Editing a nanobody against a LuxR C-terminal-related transcriptional regulator from Streptomyces

Target: MPARPGPAASHPTPAQVKIVGKLAQGLSTSKAAAELGLSEGTVANQMSHGNRRAGVRHRHALVHACYVTEQLPRPEPTASPPGGIDDTETKILWSLALDGTYAEIAQHCGLPHDAMKKRIRALRARWGAEHDPHLIALGWMFGVLDGSYGTGGDQVA

Starting nanobody, numbered sequentially along the chain: DVQLVESGGGVVQPGGSLRLSCVASGYTSSIYLIGWYRQAPGKEREKVAHIIGGRLTSYADSAKGRFTISRDESKNTVYLQMNSLRPEDTAAYYCRAIERNSRKTYWGQGTLVTVSS

The predicted pose of the binder on its target:
């Protein structure tokens, strides 16, 4: 039986955070499993359980949440994003971080679904992201994503 | 849209306690983050605590060990229990919510907390 959640069991476990860290480095599920001495099935189950604990639906949103809560050490942004980033790509990246589905992201950005997917693929290729969880980690590394959500200095109008 | 209404502010002596409430209404299923910010006179608004995904808590350093954020899902209410209050905790306290995906932001009207003898 999996561990039963209690009132305080709302954070990913240390084991789950280790797996999140490997994905944030760009490792595939199989490489992360090998490095941690786990089966791929265990990695998949732990990521599913980690998502449930964090109240998110996607592994890339779990990466973002782990940085925001500092369960993963936040990278210090020291480099500019390769090839830059435009406003649409910034919206896409933030929507991914905030647990948007591809359909929701396309709607939010005002793009046809296929055009939005093409933009994500291009951004991943430009930044060398292996998958969406790695793309989120790179977003933090390049200073595009952060934990402020645009509130670091907000004033009441 | 989401509406947020704070309550529970007031005047309290140093060392005292207050419990703030934020009642959320409207399209609350869209909320990714809900939490508390504060603004002292002449200062920028700052994070106090939030809940992400309805489950993950995060605290500013100034709040750790003294303040506890919690949620009552059945009442769509988020609480900030503030213990061991100090004069520097005097501020307007605001509830904030951020939508999943869009990052659309909602603020409450604020509730005043004054810590003084």
């Amino acid at each position: 039986m999996p561990a039963r959640p209690g009132p305080a069991a709302s954070h990913p476990t240390p084991a789950q955070v280790k797996i999140v860290g490997k994905l944030a480095q760009g490792l595939s599920t199989s490489k992360a499993a090998a490095e941690l001495g786990l089966s791929e099935g265990t990695v998949a189950n732990q990521m599913s359980h980690g998502n449930r604990r964090a109240g998110v639906r996607h592994r890339h949103a779990l990466v973002h949440a782990c940085y925001v809560t500092e369960q993963l050490p936040r990278p210090e942004p020291t480099a500019s994003p390769p090839g830059g980033i435009d406003d649409t790509e910034t919206k896409i990246l933030w929507s991914l971080a905030l647990d948007g589905t591809y359909a929701e992201i396309a709607q939010h950005c005002g793009l046809p679904h296929d055009a939005m997917k093409k933009r994500i693929r291009a951004l991943r290729a430009r930044w060398g992201a292996e998958h969406d969880p790695h793309l989120i980690a790179l977003g933090w590394m390049f200073g595009v994503l952060d934990g402020s959500y645009g509130t670091g200095g907000d004033q009441v109008a | 849209d989401v509406q947020l209404v704070e309550s529970g502010g007031g005047v309290v002596q140093p060392g005292g306690s207050l419990r703030l409430s934020c009642v959320a209404s409207g399209y609350t299923s869209s909320i990714y983050l809900i939490g508390w910010y504060r603004q002292a006179p002449g200062k920028e608004r700052e994070k106090v605590a939030h809940i992400i995904g309805g489950r993950l808590t995060s605290y500013a350093d100034s709040a750790k060990g003294r303040f506890t954020i919690s949620r009552d899902e059945s009442k769509n209410t988020v609480y900030l229990q503030m213990n061991s209050l100090r004069p520097e905790d005097t501020a307007a306290y605001y509830c904030r919510a951020i939508e999943r995906n869009s990052r659309k932001t909602y603020w409450g009207q604020g509730t005043l907390v004054t810590v003084s003898s």

Every structure and outcome here is a computer prediction, not a laboratory measurement.

1. Q: The starting binder is the first reference. Its L56 (CDR2) rests on target H11, A54 and T69. In CDR3, R96 hydrogen-bonds to target Y149 and T151 and forms a salt bridge with D154, while R103 lies on target W94 and L98. With L to V at position 56, R to Y at 96 and R to E at 103, would binding suffer? A: Yes, predicted binding suffers greatly, and no reliable complex emerges. Removing two positive charges and adding a negative one may suit the area near target D154 poorly.

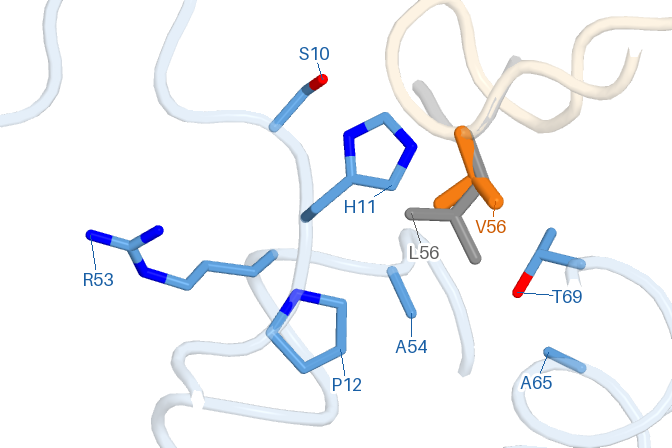
L to V at 56, overlaid on the reference pose near target H11, A54 and T69, with the old side chain gray, the new one orange and target residues blue. Only one of the repeated predictions is pictured each time, with dashes for its possible hydrogen bonds; the discussion ignores those that don't recur across predictions.

2. Q: Beside the same two arginines, binder E99 only grazes target L98. Is there any binding penalty from R to G at position 96, E to I at 99 and R to K at 103? A: Yes, a penalty is predicted. The binder shifts, G96 finds no lasting partner, I99 remains marginal, and K103 meets target W94, Y149 and G150. Losing the polar bonds of R96 is a plausible cause.

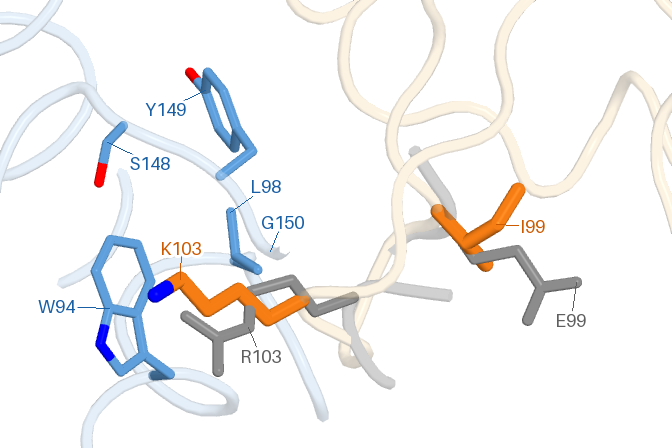
R to K at 103 and E to I at 99, with target W94, L98 and Y149.

3. Q: Binder Y32 (CDR1) sits against target L98 and Y149. Binder R55 (CDR2) hydrogen-bonds to target S10, R52 and R53 and leans on R53, A54 and G55. Do Y to F at position 32 and R to S at 55 damage the interface? A: No, predicted binding benefits, and this becomes the reference. F32 now touches target V56, H64 and L98, while S55 touches target S10 and keeps a bond to the R53 backbone. Without a hydroxyl, the ring may settle better into a largely nonpolar patch, and serine removes a positive charge beside two target arginines. Either edit could be responsible.

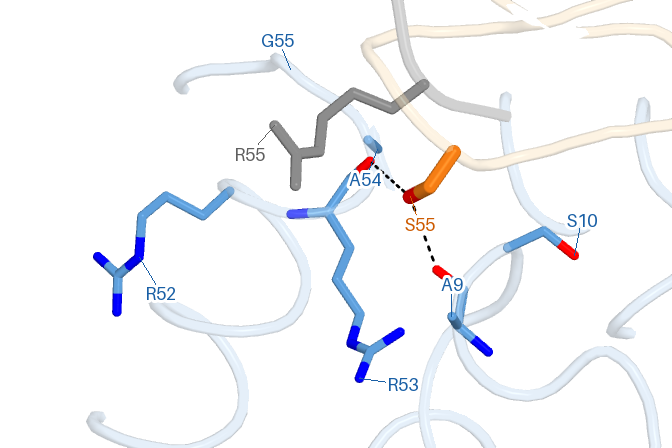
R to S at 55, with target S10, R52 and R53.

4. Q: Binder T57 (CDR2) brushes target S10, H11 and T69, and binder I98 (CDR3) presses on target L98 and Y149. Should I worry about T to Q at position 57 and I to P at 98? A: Yes, binding is predicted to worsen sharply, with no dependable placement on the target. Proline restricts the backbone and lacks an amide hydrogen, so it may distort CDR3, though the longer glutamine could also contribute.

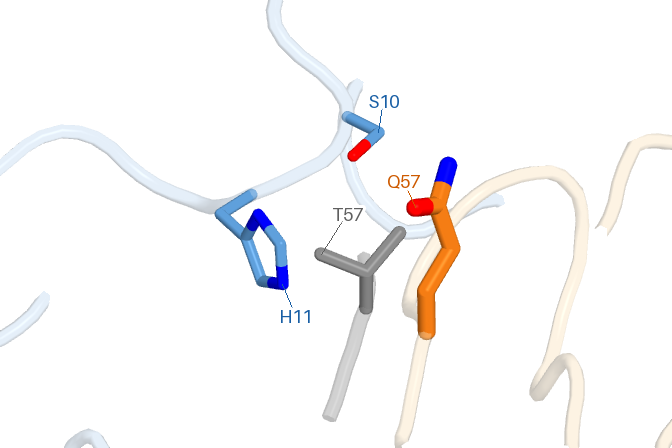
T to Q at 57, with target S10 and H11.

5. Q: Binder F32 contacts target V56, H64 and L98, its neighbor L33 contacts target Y149, and binder S55 bonds to the target R53 backbone. With F to N at position 32, L to Y at 33 and S to T at 55, does the binder hold on more tightly? A: Seemingly not; its modelled grip is far looser and its position uncertain. Asparagine probably cannot replace the ring's nonpolar surface, and the two larger side chains may crowd their sites.

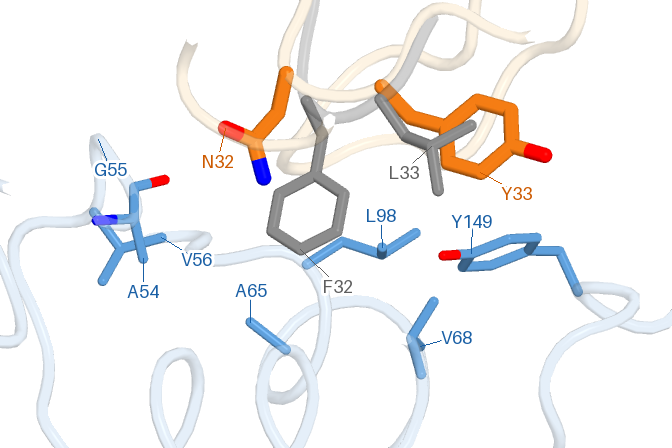
F to N at 32 and L to Y at 33, overlaid on the reference pose near target V56, L98 and Y149.

6. Q: Besides F32 in its patch, binder S58 (CDR2) touches target T69. Binder N101 (CDR3) hydrogen-bonds to target S95, L98 and E104 and lies against G100. Do F to Y at position 32, S to G at 58 and N to G at 101 make a better binder than the reference? A: No, a much poorer one is predicted. The binder moves, Y32 meets target L98 and D99 but leaves V56 and H64, and G58 has no stable contact. G101 keeps only its backbone bonds to target S95 and L98. The two missing side chains and the displaced ring probably all matter.

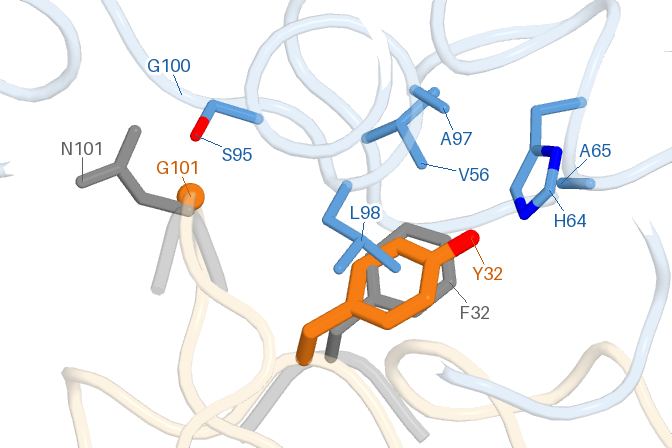
N to G at 101 and F to Y at 32, with target V56, H64, S95 and L98.

7. Q: Binder S55 sits by target S10 and R53, S58 by target T69, and R103 across target W94, L98 and Y149. Would binding suffer from S to G at position 55, S to R at 58 and R to I at 103? A: Yes, heavily in the prediction, which finds no trustworthy arrangement. Arginine may be too bulky at 58, and branched isoleucine may lack the reach needed at 103.

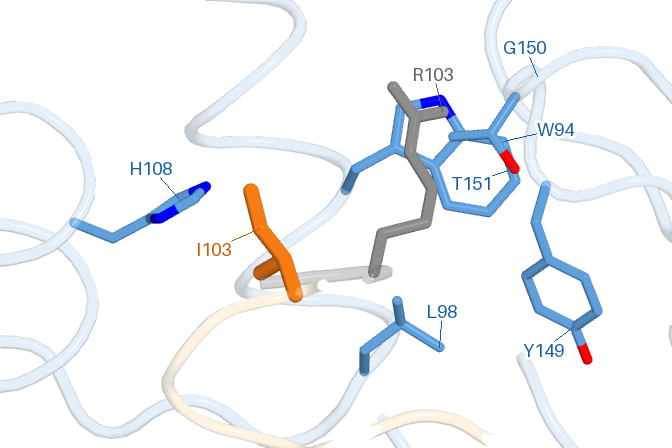
R to I at 103, overlaid on the reference pose near target W94, L98 and Y149.

8. Q: Binder R100 (CDR3) rests on target D99, and R103 on target W94, L98 and Y149. Is there any penalty from R to S at position 100 and R to K at 103? A: Yes, a large one is predicted. K103 keeps all three partners, and binder T57 even gains a hydrogen bond to target H11, but S100 merely skims target L98. That points tentatively to position 100, where a long, positive side chain may suit the acidic surface around target D99.

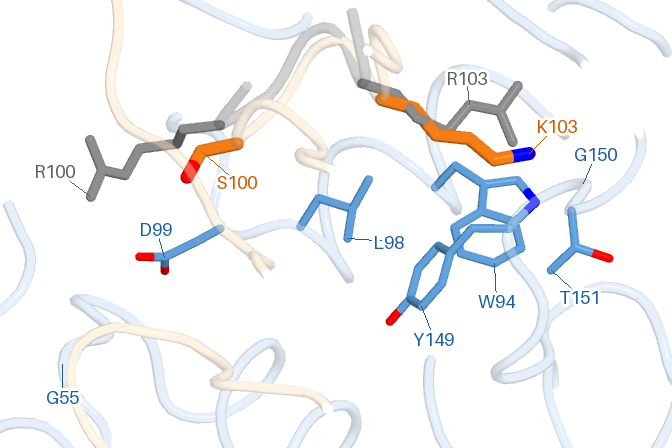
R to K at 103 and R to S at 100, with target W94, L98, D99 and Y149.

9. Q: Binder L33 leans on target Y149, and T57 lies at the fringe near target S10, H11 and T69. Do L to I at position 33 and T to S at 57 damage the interface? A: No, predicted binding holds about level, and the reference stays. I33 still meets target Y149 and S57 remains peripheral. The binder shifts, with F32 trading target H64 for D99 and binder G54 gaining a backbone bond to target A54. Both edits preserve side-chain character, which may explain the tolerance.

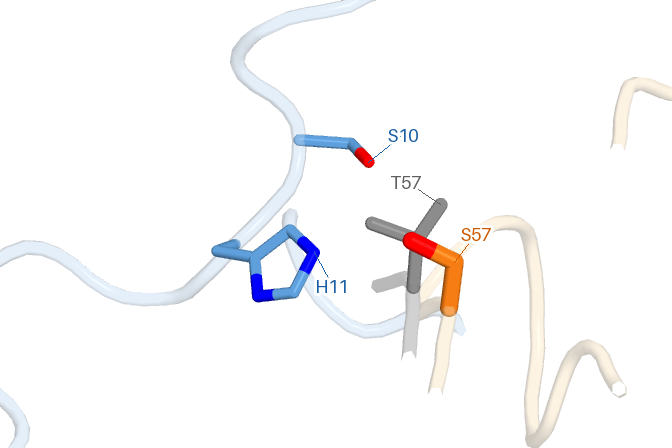
T to S at 57, with target S10 and H11.

10. Q: Binder I52 (CDR2) touches target A65, V68 and T69, S102 (CDR3) hardly reaches target H108, and R103 covers target W94, L98 and Y149. Should I worry about I to V at position 52, S to T at 102 and R to K at 103? A: No, together they are predicted to enhance binding, and this is the new reference. V52 retains only target T69, T102 sits firmly against target H108, and K103 keeps the same partners. Threonine's extra methyl group may fill a gap, but no edit can be credited alone. The same lysine also appears in the poorer designs of steps 2 and 8.

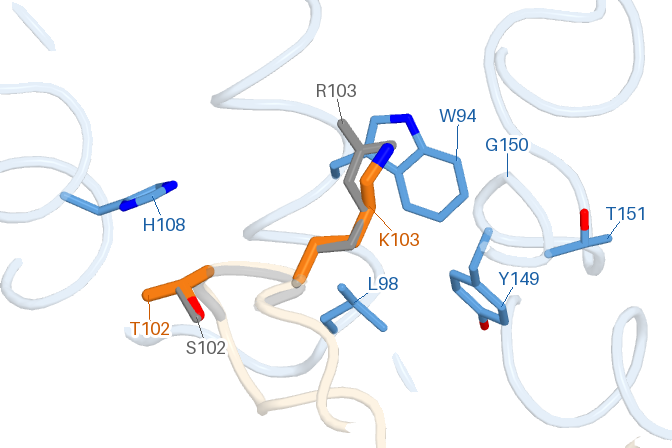
R to K at 103 and S to T at 102, with target W94, L98, H108 and Y149.

11. Q: Binder L33 rests on target Y149, and N101 bonds to target S95, L98 and E104. With L to T at position 33 and N to T at 101, does the binder hold on more tightly? A: Seemingly not; the computed grip loosens. T33 scarcely reaches target Y149. T101 keeps its backbone bonds, bonds to target E104 and adds contact with I105, but loses the side-chain bond to S95. That loss, or the reduced nonpolar cover on target Y149, may outweigh the gains.

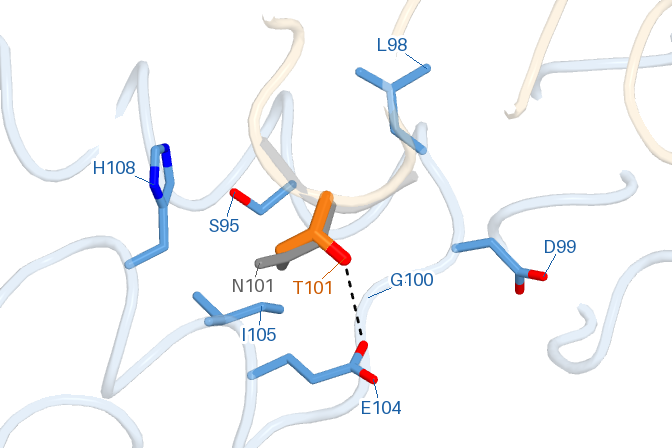
N to T at 101, with target S95, L98, E104 and I105.

12. Q: Binder I98 and K103 both contact target L98 and Y149, K103 also meets target W94, and N101 spans target S95 to E104. Do I to V at position 98, N to G at 101 and K to R at 103 make a better binder? A: No, it is predicted to be far poorer. The binder is displaced, V98 loses target L98, and R103 exchanges target Y149 for G150. As in step 6, G101 retains only backbone bonds, suggesting that the asparagine side chain helps anchor CDR3.

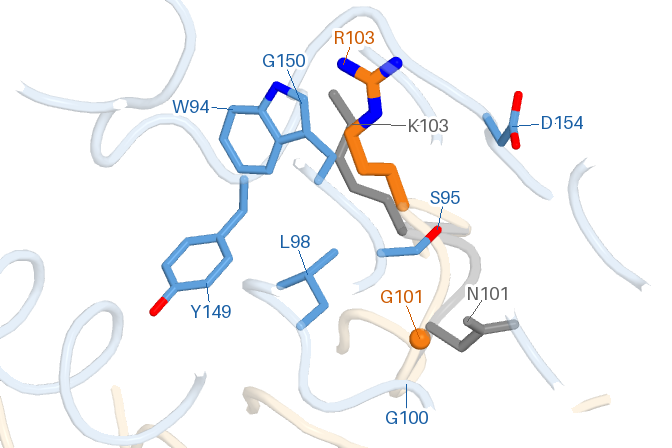
N to G at 101 and K to R at 103, with target W94, S95, L98 and Y149.

13. Q: Binder I98 and K103 share target L98 and Y149, with K103 also on W94. Would binding suffer from I to M at position 98 and K to R at 103? A: Yes, by a wide predicted margin. Yet M98 keeps both partners, and R103 adds hydrogen bonds to target S148 and Y149, so these contacts do not explain the drop. The cost may lie in a shift that pulls binder F32 off target V56, L56 off target R53, and R96 off target S148.

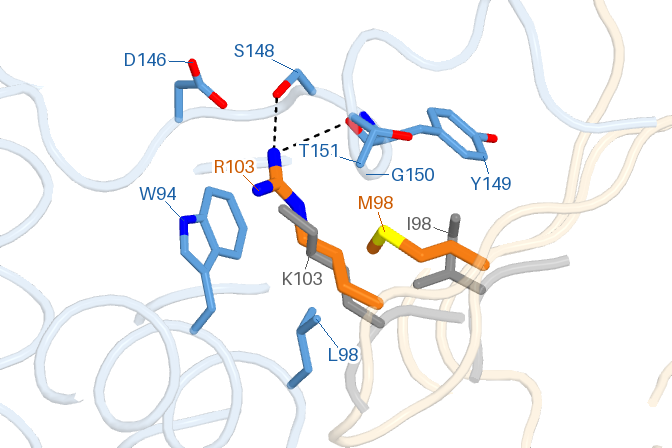
K to R at 103 and I to M at 98, with target W94, L98, S148 and Y149.

14. Q: Binder F32 nestles among target V56, H64, A65 and L98. Binder G53 (CDR2) pairs backbone to backbone with target A54, and K103 lies on target W94, L98 and Y149. Is there any penalty from F to Y at position 32, G to V at 53 and K to R at 103? A: Yes, a steep one is predicted. Y32 touches only target L98 and Y149, V53 meets target G55 and V56 but loses the backbone bond, and R103 keeps its partners. Tyrosine again misses the phenylalanine's patch, and valine may obstruct the close approach that glycine allows.

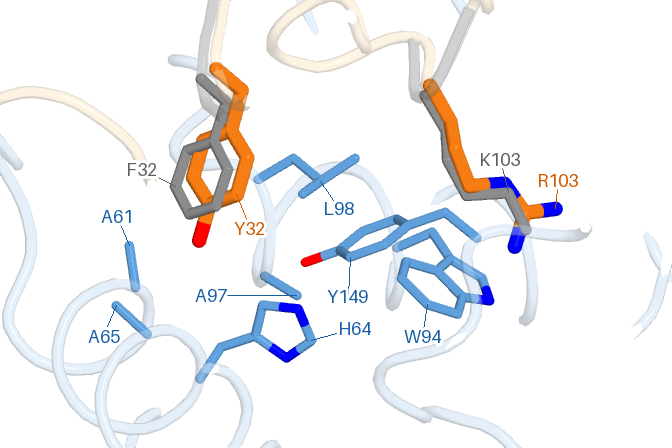
F to Y at 32 and K to R at 103, with target H64, A65, L98 and Y149.

15. Q: Binder S55 bonds to the backbone of target R53, R96 to that of target S148 and Y149, and N101 to target S95, L98 and E104. Do S to L at position 55, R to S at 96 and N to Y at 101 damage the interface? A: Yes, predicted binding falls a long way. L55 keeps only target S10, and S96 has no persistent partner. Y101 reaches target H108 but forms only backbone hydrogen bonds. The binder shifts, and its R100 loses a salt bridge to target E104. Added bulk apparently cannot replace so many polar links.

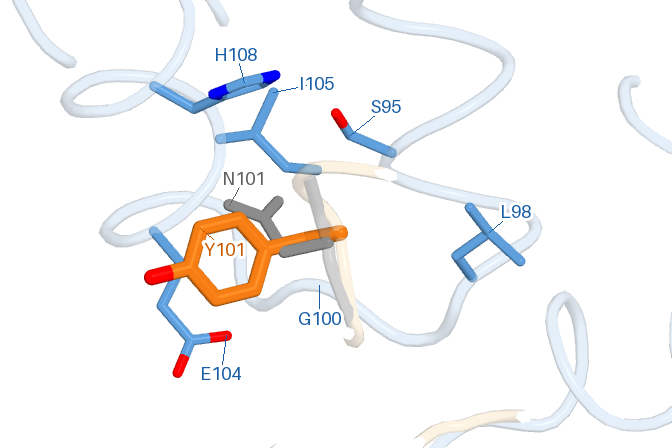
N to Y at 101, with target S95, E104 and H108.

16. Q: Binder F32 occupies the patch at target V56, H64, A65 and L98, and N101 bonds to target S95, L98 and E104. Should I worry about F to D at position 32 and N to D at 101? A: Yes, binding is predicted to worsen greatly, and no credible complex forms. One aspartate would put charge in a largely nonpolar site, while the other could repel target E104.

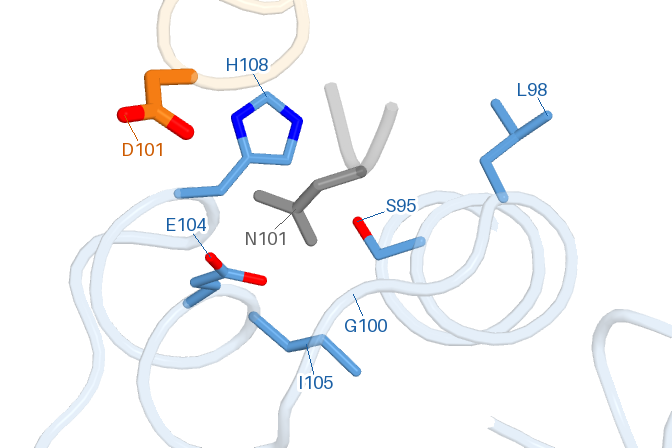
N to D at 101, overlaid on the reference pose near target S95, L98 and E104.

The best design comes from step 10 and carries Y to F at 32, I to V at 52, R to S at 55, S to T at 102 and R to K at 103. It is predicted to bind far better than the start, with a confidently modelled interface.

Final sequence: DVQLVESGGGVVQPGGSLRLSCVASGYTSSIFLIGWYRQAPGKEREKVAHIVGGSLTSYADSAKGRFTISRDESKNTVYLQMNSLRPEDTAAYYCRAIERNTKKTYWGQGTLVTVSS

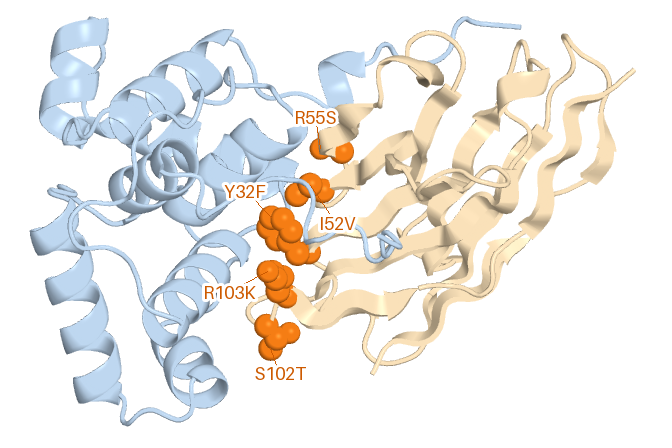
The final complex, with the target pale blue, the binder pale orange and side chains that differ from the start as orange spheres.

Because edits always come in groups, each preference is an inference. The predictions favor a nonpolar core: binder F32 against target V56, H64, A65 and L98, leucine or isoleucine at 33 against target Y149, and binder I98 against target L98 and Y149. In CDR2 they favor small residues at 53 and 55, bonding to the backbone of target A54 and R53, with binder L56 on target P12 and A54, and binder V52 and S58 on target T69.

In CDR3 they favor R96 bonding to target S148 and Y149, R100 beside target D99 and E104, and N101 bonding to target S95, L98 and E104. Binder T102 rests on target H108, and the long, positive side chain of K103 lies over target W94, L98 and Y149.

The predictions argue against polar or charged residues at 32, bulk at 53 or 58, acidic residues at 101 or 103, and replacing binder R96, I98, R100 or N101.